# Nanobody design against the DNA-binding protein Ner

The site on Ner, a bacterial DNA-binding protein, posed a problem of mixed chemistry: a nanobody had to cover hydrophobic side chains on short helices and loops while accommodating the charged groups and exposed backbone among them. All structures and binding outcomes here were predicted by computer, and none was measured.

Target sequence: MNGNEVINHVDWHRIDIVAAIHKAGFTMRELSTAAGLAPDTLKNALHRHYPKGERIIADVLGTMPEHIWPSRYSYKRRM

Starting nanobody: QVQLQESGGGLVQAGGSLRLSCAASGNISGLIRMGWYRQAPGKEREFVAAITIKGNTKYADSVKGRFTISRDNAKNTVYLQMNSLKPEDTAVYYCASGAGQYWGQGTQVTVSS

Numbering is sequential along each chain, with no antibody scheme applied. The starting nanobody was the first working design. Its CDR1 lay across target F26, L31, A34, A35, V60 and G62, its CDR2 met A24, G25, F26 and E30, and its CDR3 reached D59, G62 and T63.

## 1. I28->E, R33->Q, K54->Y, Q101->T

Predicted binding was greatly reduced. Binder R33 had rested on target V60 and G62, and binder K54 had formed a salt bridge with target E30. The mutant removed both positive charges and added a negative one, plausibly a poor match for a site containing E30 and D59. It could not be placed reliably and was dropped.

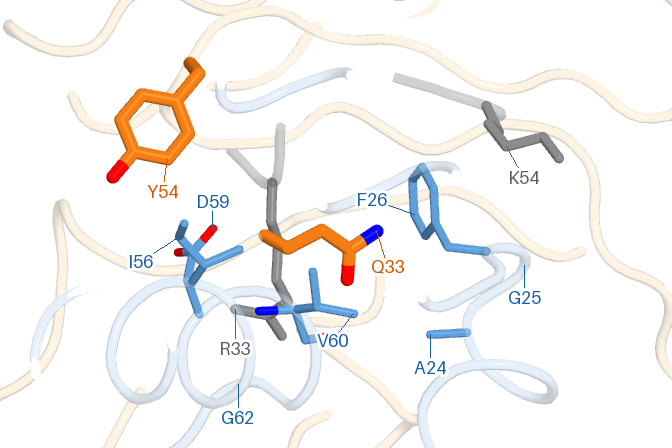
R33->Q and K54->Y near target G25, F26, V60 and G62, with old side chains gray, new ones orange and target residues blue. Only one of the repeated predictions is pictured each time, with dashes for its possible hydrogen bonds; the text counts only contacts that most of the models share.

## 2. I28->F, S29->D, R33->S, A99->P

The modelled interaction got weaker, and the pose became uncertain. Binder I28 and S29 had touched target A35, while the backbone of binder A99 had hydrogen-bonded to target D59. Proline has no backbone NH to donate, and serine lacks arginine's reach, so either could have contributed.

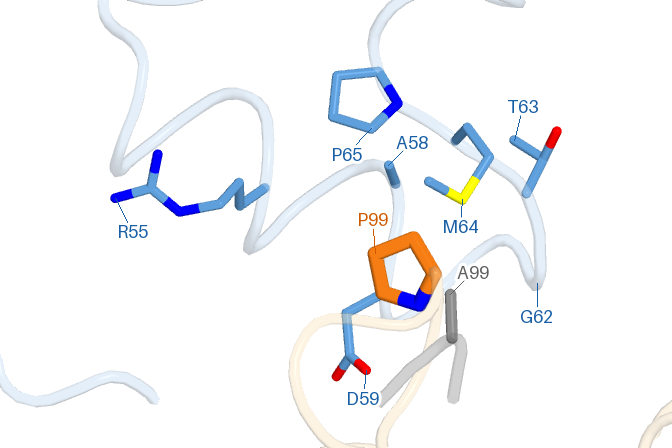
A99->P beside target A58, D59, G62 and T63.

## 3. I28->Y, S29->L, R33->F

These CDR1 swaps were predicted to weaken binding sharply, leaving no dependable pose. Larger hydrophobic groups replaced the residues against target A35, and a rigid ring replaced the flexible arginine over target V60. Extra nonpolar bulk did not appear to suit this surface.

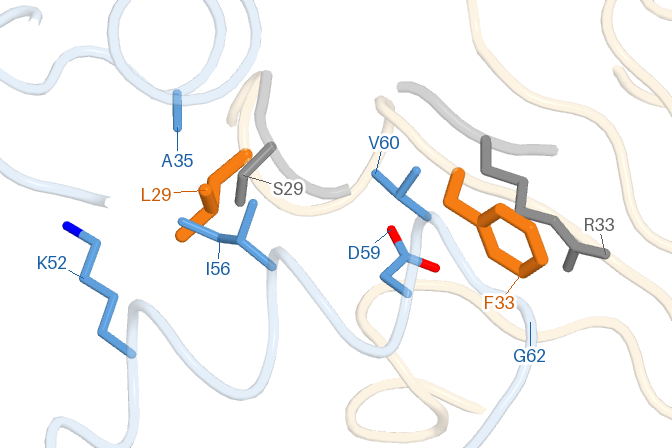
R33->F and S29->L with target A35, D59, V60 and G62.

## 4. I28->T, K58->D, A99->N, G100->L

Predicted binding was greatly improved. Binder A99 had bonded to target D59 and lain against G62 and T63; N99 instead hydrogen-bonded to the backbone of target R55 and packed against A58 and D59. Binder L100 reached target M64, where glycine had made no lasting contact. An amide suits exposed backbone, and leucine suits methionine.

Elsewhere, binder I32 gained target V60, and the backbones of binder I32 and R33 bonded to target D59. Binder positions 28 and 29 stopped packing on target A35, binder N56 loosened from A24, and binder position 58 stayed out of contact. The gain seemed to come from a better seat around D59, though no single swap could be credited. This mutant became the working design.

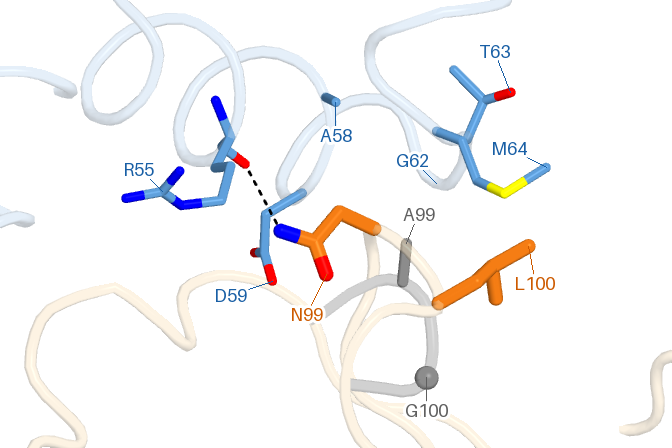
A99->N and G100->L against target R55, A58, D59 and M64.

## 5. G30->K, R33->L, N99->S, Q101->W

The modelled interaction got much weaker. Binder N99 had bonded to the backbone of target R55, which the shorter serine might not reach, and leucine removed the charge of binder R33. Bulk was also added at positions that had only grazed target D59 and R55. No reliable pose remained to separate these effects.

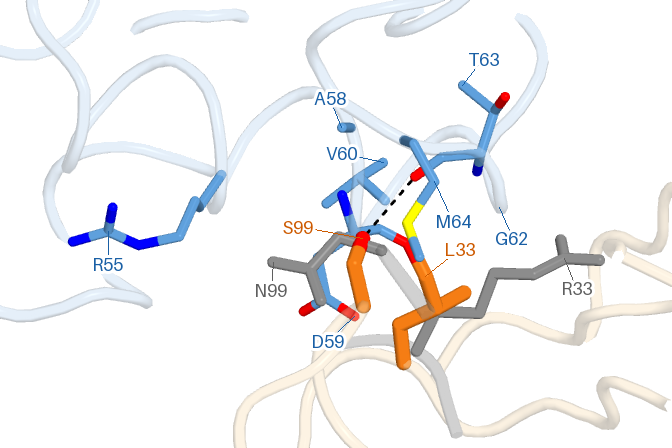
N99->S and R33->L near target R55, D59 and V60.

## 6. L31->I, D58->E, Q101->E

Predicted binding was improved. Binder Q101 had only brushed target R55, whereas E101 formed a salt bridge with it, and the backbone of binder N99 gained a hydrogen bond to target D59. Binder position 31 still just skimmed D59, and position 58 made no steady contact. The new charge pair was the likeliest explanation, although it was not tested alone. All three swaps entered the working design.

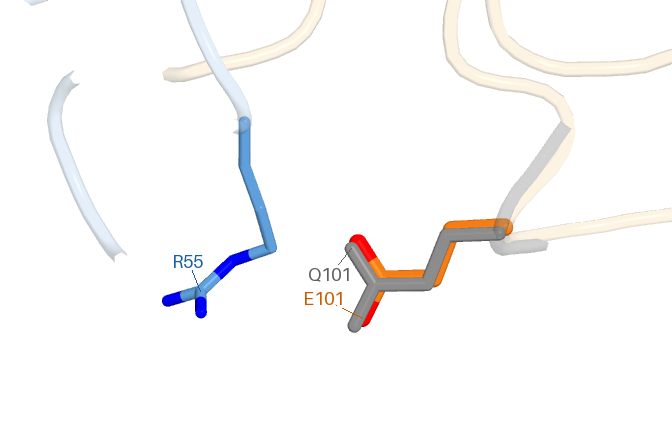
Q101->E beside target R55.

## 7. R33->K, K54->R, S97->H

Predicted binding fell steeply, and the pose was unresolved. Binder K54 had bonded to the backbone of target G25, lain on F26 and paired with E30. Both basic positions kept their charge, so side-chain shape may have mattered, or histidine may have crowded target D59, which binder S97 had lightly touched.

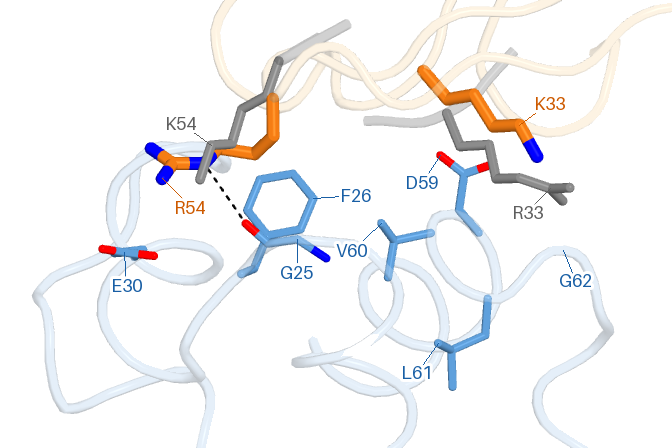
K54->R and R33->K with target G25, F26, E30, D59 and V60.

## 8. S29->D, I31->R, I53->V, S97->Y

This mutant was predicted to weaken binding severely and had no trustworthy pose. Binder I53 had packed against target F26, and valine offered that ring less surface. The other swaps put charge or bulk at the fringe, near target A34, A35 and D59, where earlier contacts were too slight to explain much.

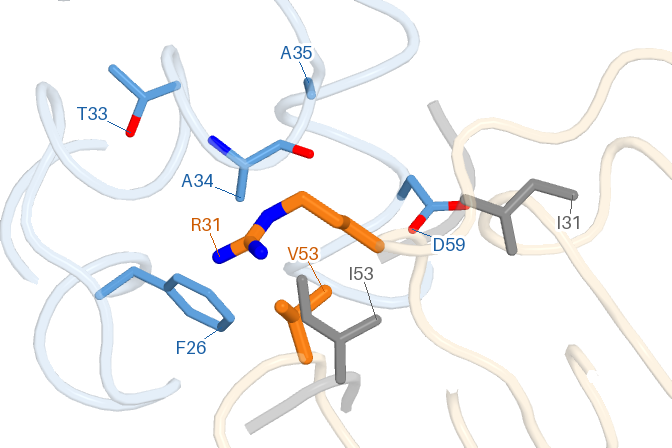
I53->V and I31->R, overlaid on the earlier pose, near target F26, A34 and D59.

## 9. I31->A, I32->T, T52->I

The modelled interaction became far weaker. Binder I32 had nestled among target F26, L31, A34, A35 and V60, so the smaller, polar threonine probably suited that patch less well. Isoleucine also enlarged binder position 52, already against target F26. The new contacts could not be determined.

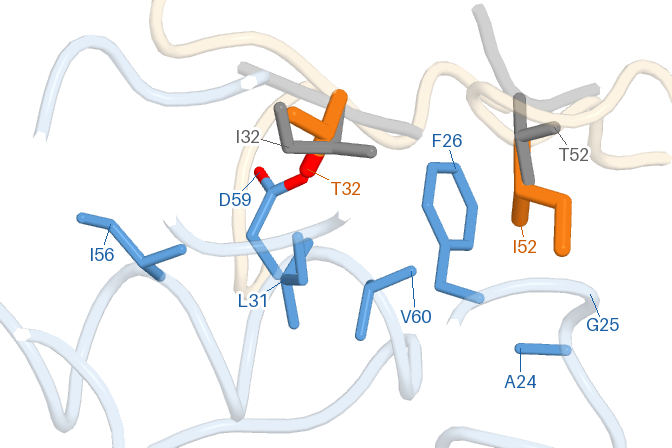
I32->T and T52->I, overlaid on the earlier pose, around target F26, L31 and V60.

## 10. I31->K, I32->H, R33->Y, N99->H

Predicted binding was heavily reduced, with no settled pose. Rings replaced binder I32, R33 and N99, each of which had bonded to target D59 through its backbone. Such bonds need no particular side chain, but ill-fitting rings could have pushed the loops out of reach.

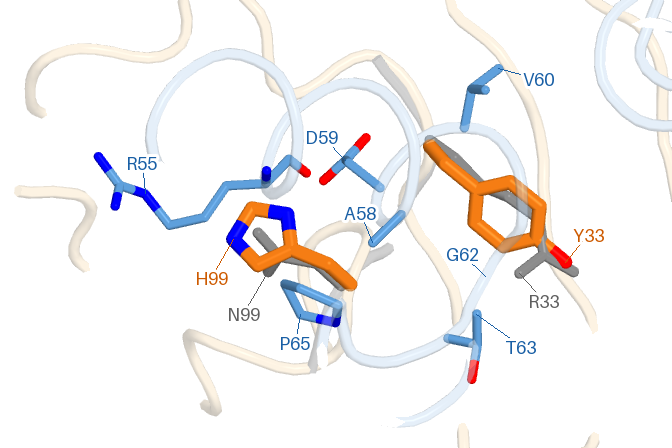
N99->H and R33->Y, overlaid on the earlier pose, by target R55, D59 and V60.

## 11. I32->L, I53->F, G98->Y

These swaps were predicted to weaken binding greatly, and the complex became uncertain. The backbone of binder G98 had bonded to target D59 and to the backbone of T63, a close approach that tyrosine might obstruct. Binder positions 32 and 53 stayed hydrophobic but changed shape against target F26.

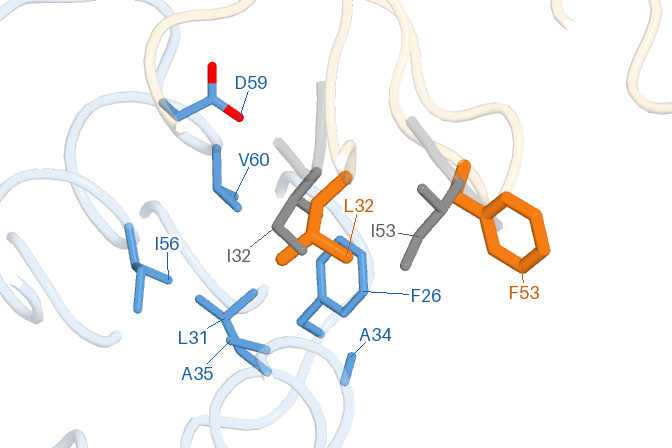
I32->L and I53->F around target F26, L31, A34 and V60.

## 12. G30->V, R33->M, K54->Y

The modelled interaction weakened drastically. Binder G30 had skimmed target I56 and D59, perhaps leaving little room for valine. Methionine kept much of arginine's length without its charge, and tyrosine could not form lysine's salt bridge with target E30. No convincing pose emerged.

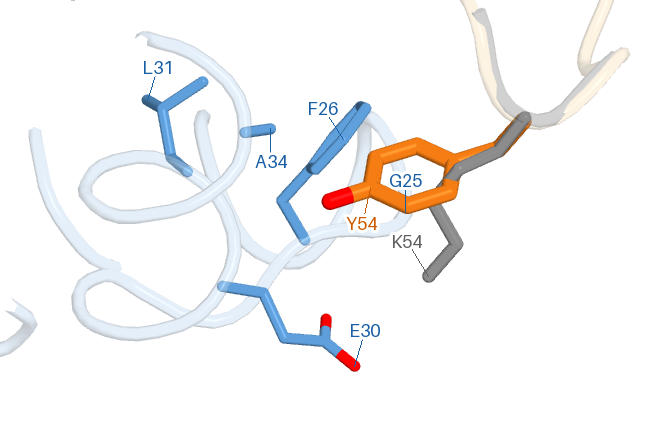
K54->Y, overlaid on the earlier pose, near target G25, F26 and E30.

## 13. N56->S, E58->K, N99->A, E101->L

Predicted binding was greatly reduced, although this mutant kept a readable pose. Binder A99 retained the packing and the backbone bond to target D59 but lost the hydrogen bond to the R55 backbone. Binder L101 touched target R55 without a salt bridge. The bonds from binder R33 to target D59 and from binder G98 to target T63 also vanished, while contacts at binder positions 56 and 58 hardly changed. This suggested that polar pairing with R55 had helped seat the wider interface.

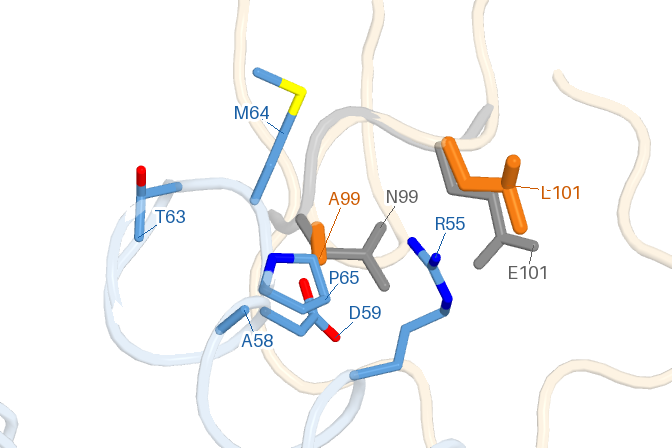
N99->A and E101->L beside target R55, A58 and D59.

## 14. I31->D, I32->A, K54->R, N99->D

The modelled interaction got much weaker, and its geometry was unclear. Alanine removed most of the side chain with which binder I32 had covered the target's hydrophobic patch. Both new aspartates occupied positions near target D59, where like charges could repel.

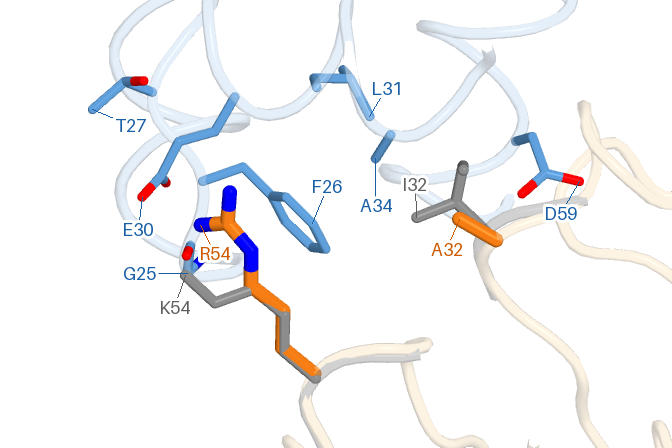
I32->A and K54->R, overlaid on the earlier pose, with target F26, E30, L31 and A34.

## 15. R33->I, S97->V, N99->D, L100->F

Predicted binding dropped sharply, without a credible pose. Aspartate matches asparagine in size but lacks the amide donor that presumably bonded to the backbone of target R55. The mutant also lost binder R33's charge and put a larger ring where binder L100 had met target M64.

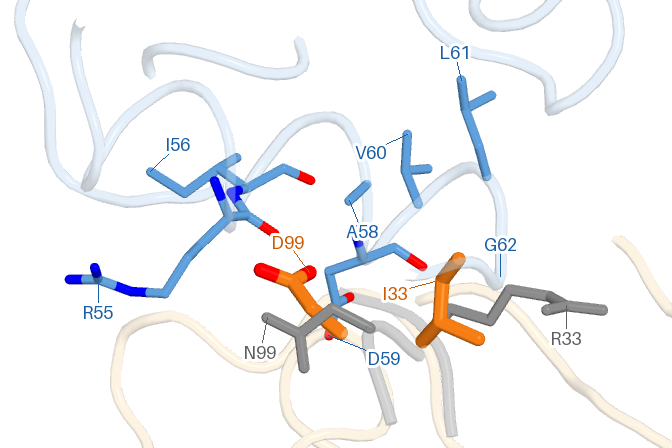
N99->D and R33->I, overlaid on the earlier pose, near target R55, D59 and V60.

## 16. I31->N, R33->S, G98->K

This combination was predicted to weaken binding substantially and could not be positioned reliably. Serine probably left target V60 and G62 less covered. Lysine added a positive charge near target D59, but may have disturbed the close backbone approach that binder G98 had allowed.

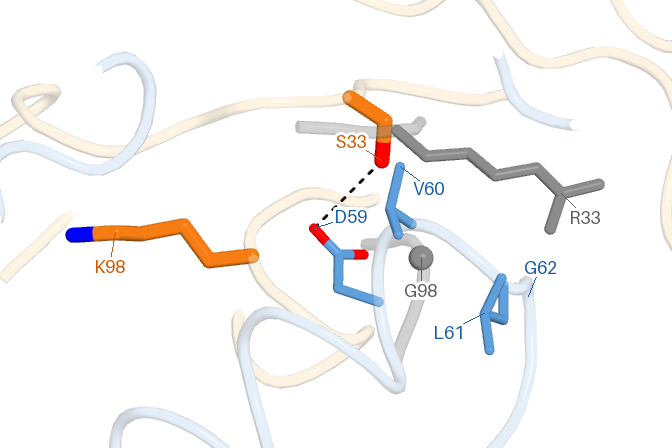
R33->S and G98->K by target D59, V60 and G62.

## 17. S29->D, K54->Y, N99->Y

The modelled interaction was far weaker, with an uncertain pose. Tyrosines replaced binder K54 and N99, which had bonded to the backbones of target G25 and R55. A hydroxyl on a rigid ring was unlikely to reproduce either geometry.

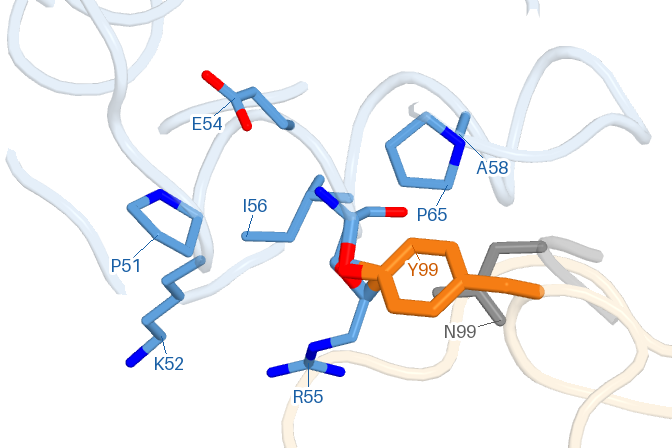
N99->Y among target E54, R55, I56 and A58.

## 18. S29->R, N99->D, L100->I

Predicted binding was again greatly reduced, and no firm pose formed. Binder D99 probably brought an unfavorable charge beside target D59. Isoleucine also reshaped the side chain that had met target M64, and arginine added bulk near target A34 and A35, so the cause was not isolated.

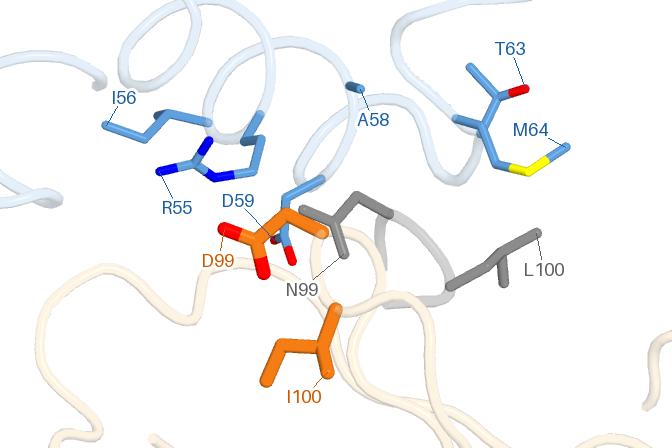
N99->D and L100->I, overlaid on the earlier pose, with target R55, D59 and M64.

## The resulting design

Mutant 6 was the best overall, with a confidently modelled interface and much stronger predicted binding than the start. It carried I28->T, L31->I, K58->E, A99->N, G100->L and Q101->E.

Final nanobody: QVQLQESGGGLVQAGGSLRLSCAASGNTSGIIRMGWYRQAPGKEREFVAAITIKGNTEYADSVKGRFTISRDNAKNTVYLQMNSLKPEDTAVYYCASGNLEYWGQGTQVTVSS

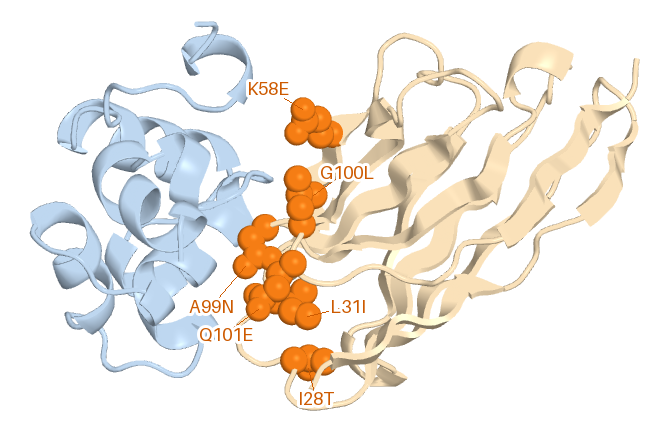
The final complex, with the target pale blue, the binder pale orange and side chains that differ from the start as orange spheres.

## What Ner wanted from a binder

The predictions favored isoleucine at binder position 32 in the hydrophobic patch of target F26, L31, A34, A35 and V60, with binder T52 and I53 also against F26. They favored arginine at binder 33 over target V60 and G62, and lysine at binder 54 for target G25 and E30. Target D59 was the hydrogen-bonding hub, met by the backbones of binder residues 32, 33, 98 and 99.

In CDR3, the favored pattern was glycine at 98 for close approach, a neutral amide at 99 for the backbone of target R55, leucine at 100 for target M64, and an acid at 101 for R55's charge. Binder positions 28 and 58 changed without holding any steady contact.

The predictions disfavored mutants that replaced binder I32, R33, K54 or N99, even conservatively, or that brought bulky rings or acids close to target D59. Because every mutant combined several swaps, these preferences were inferences from recurring patterns.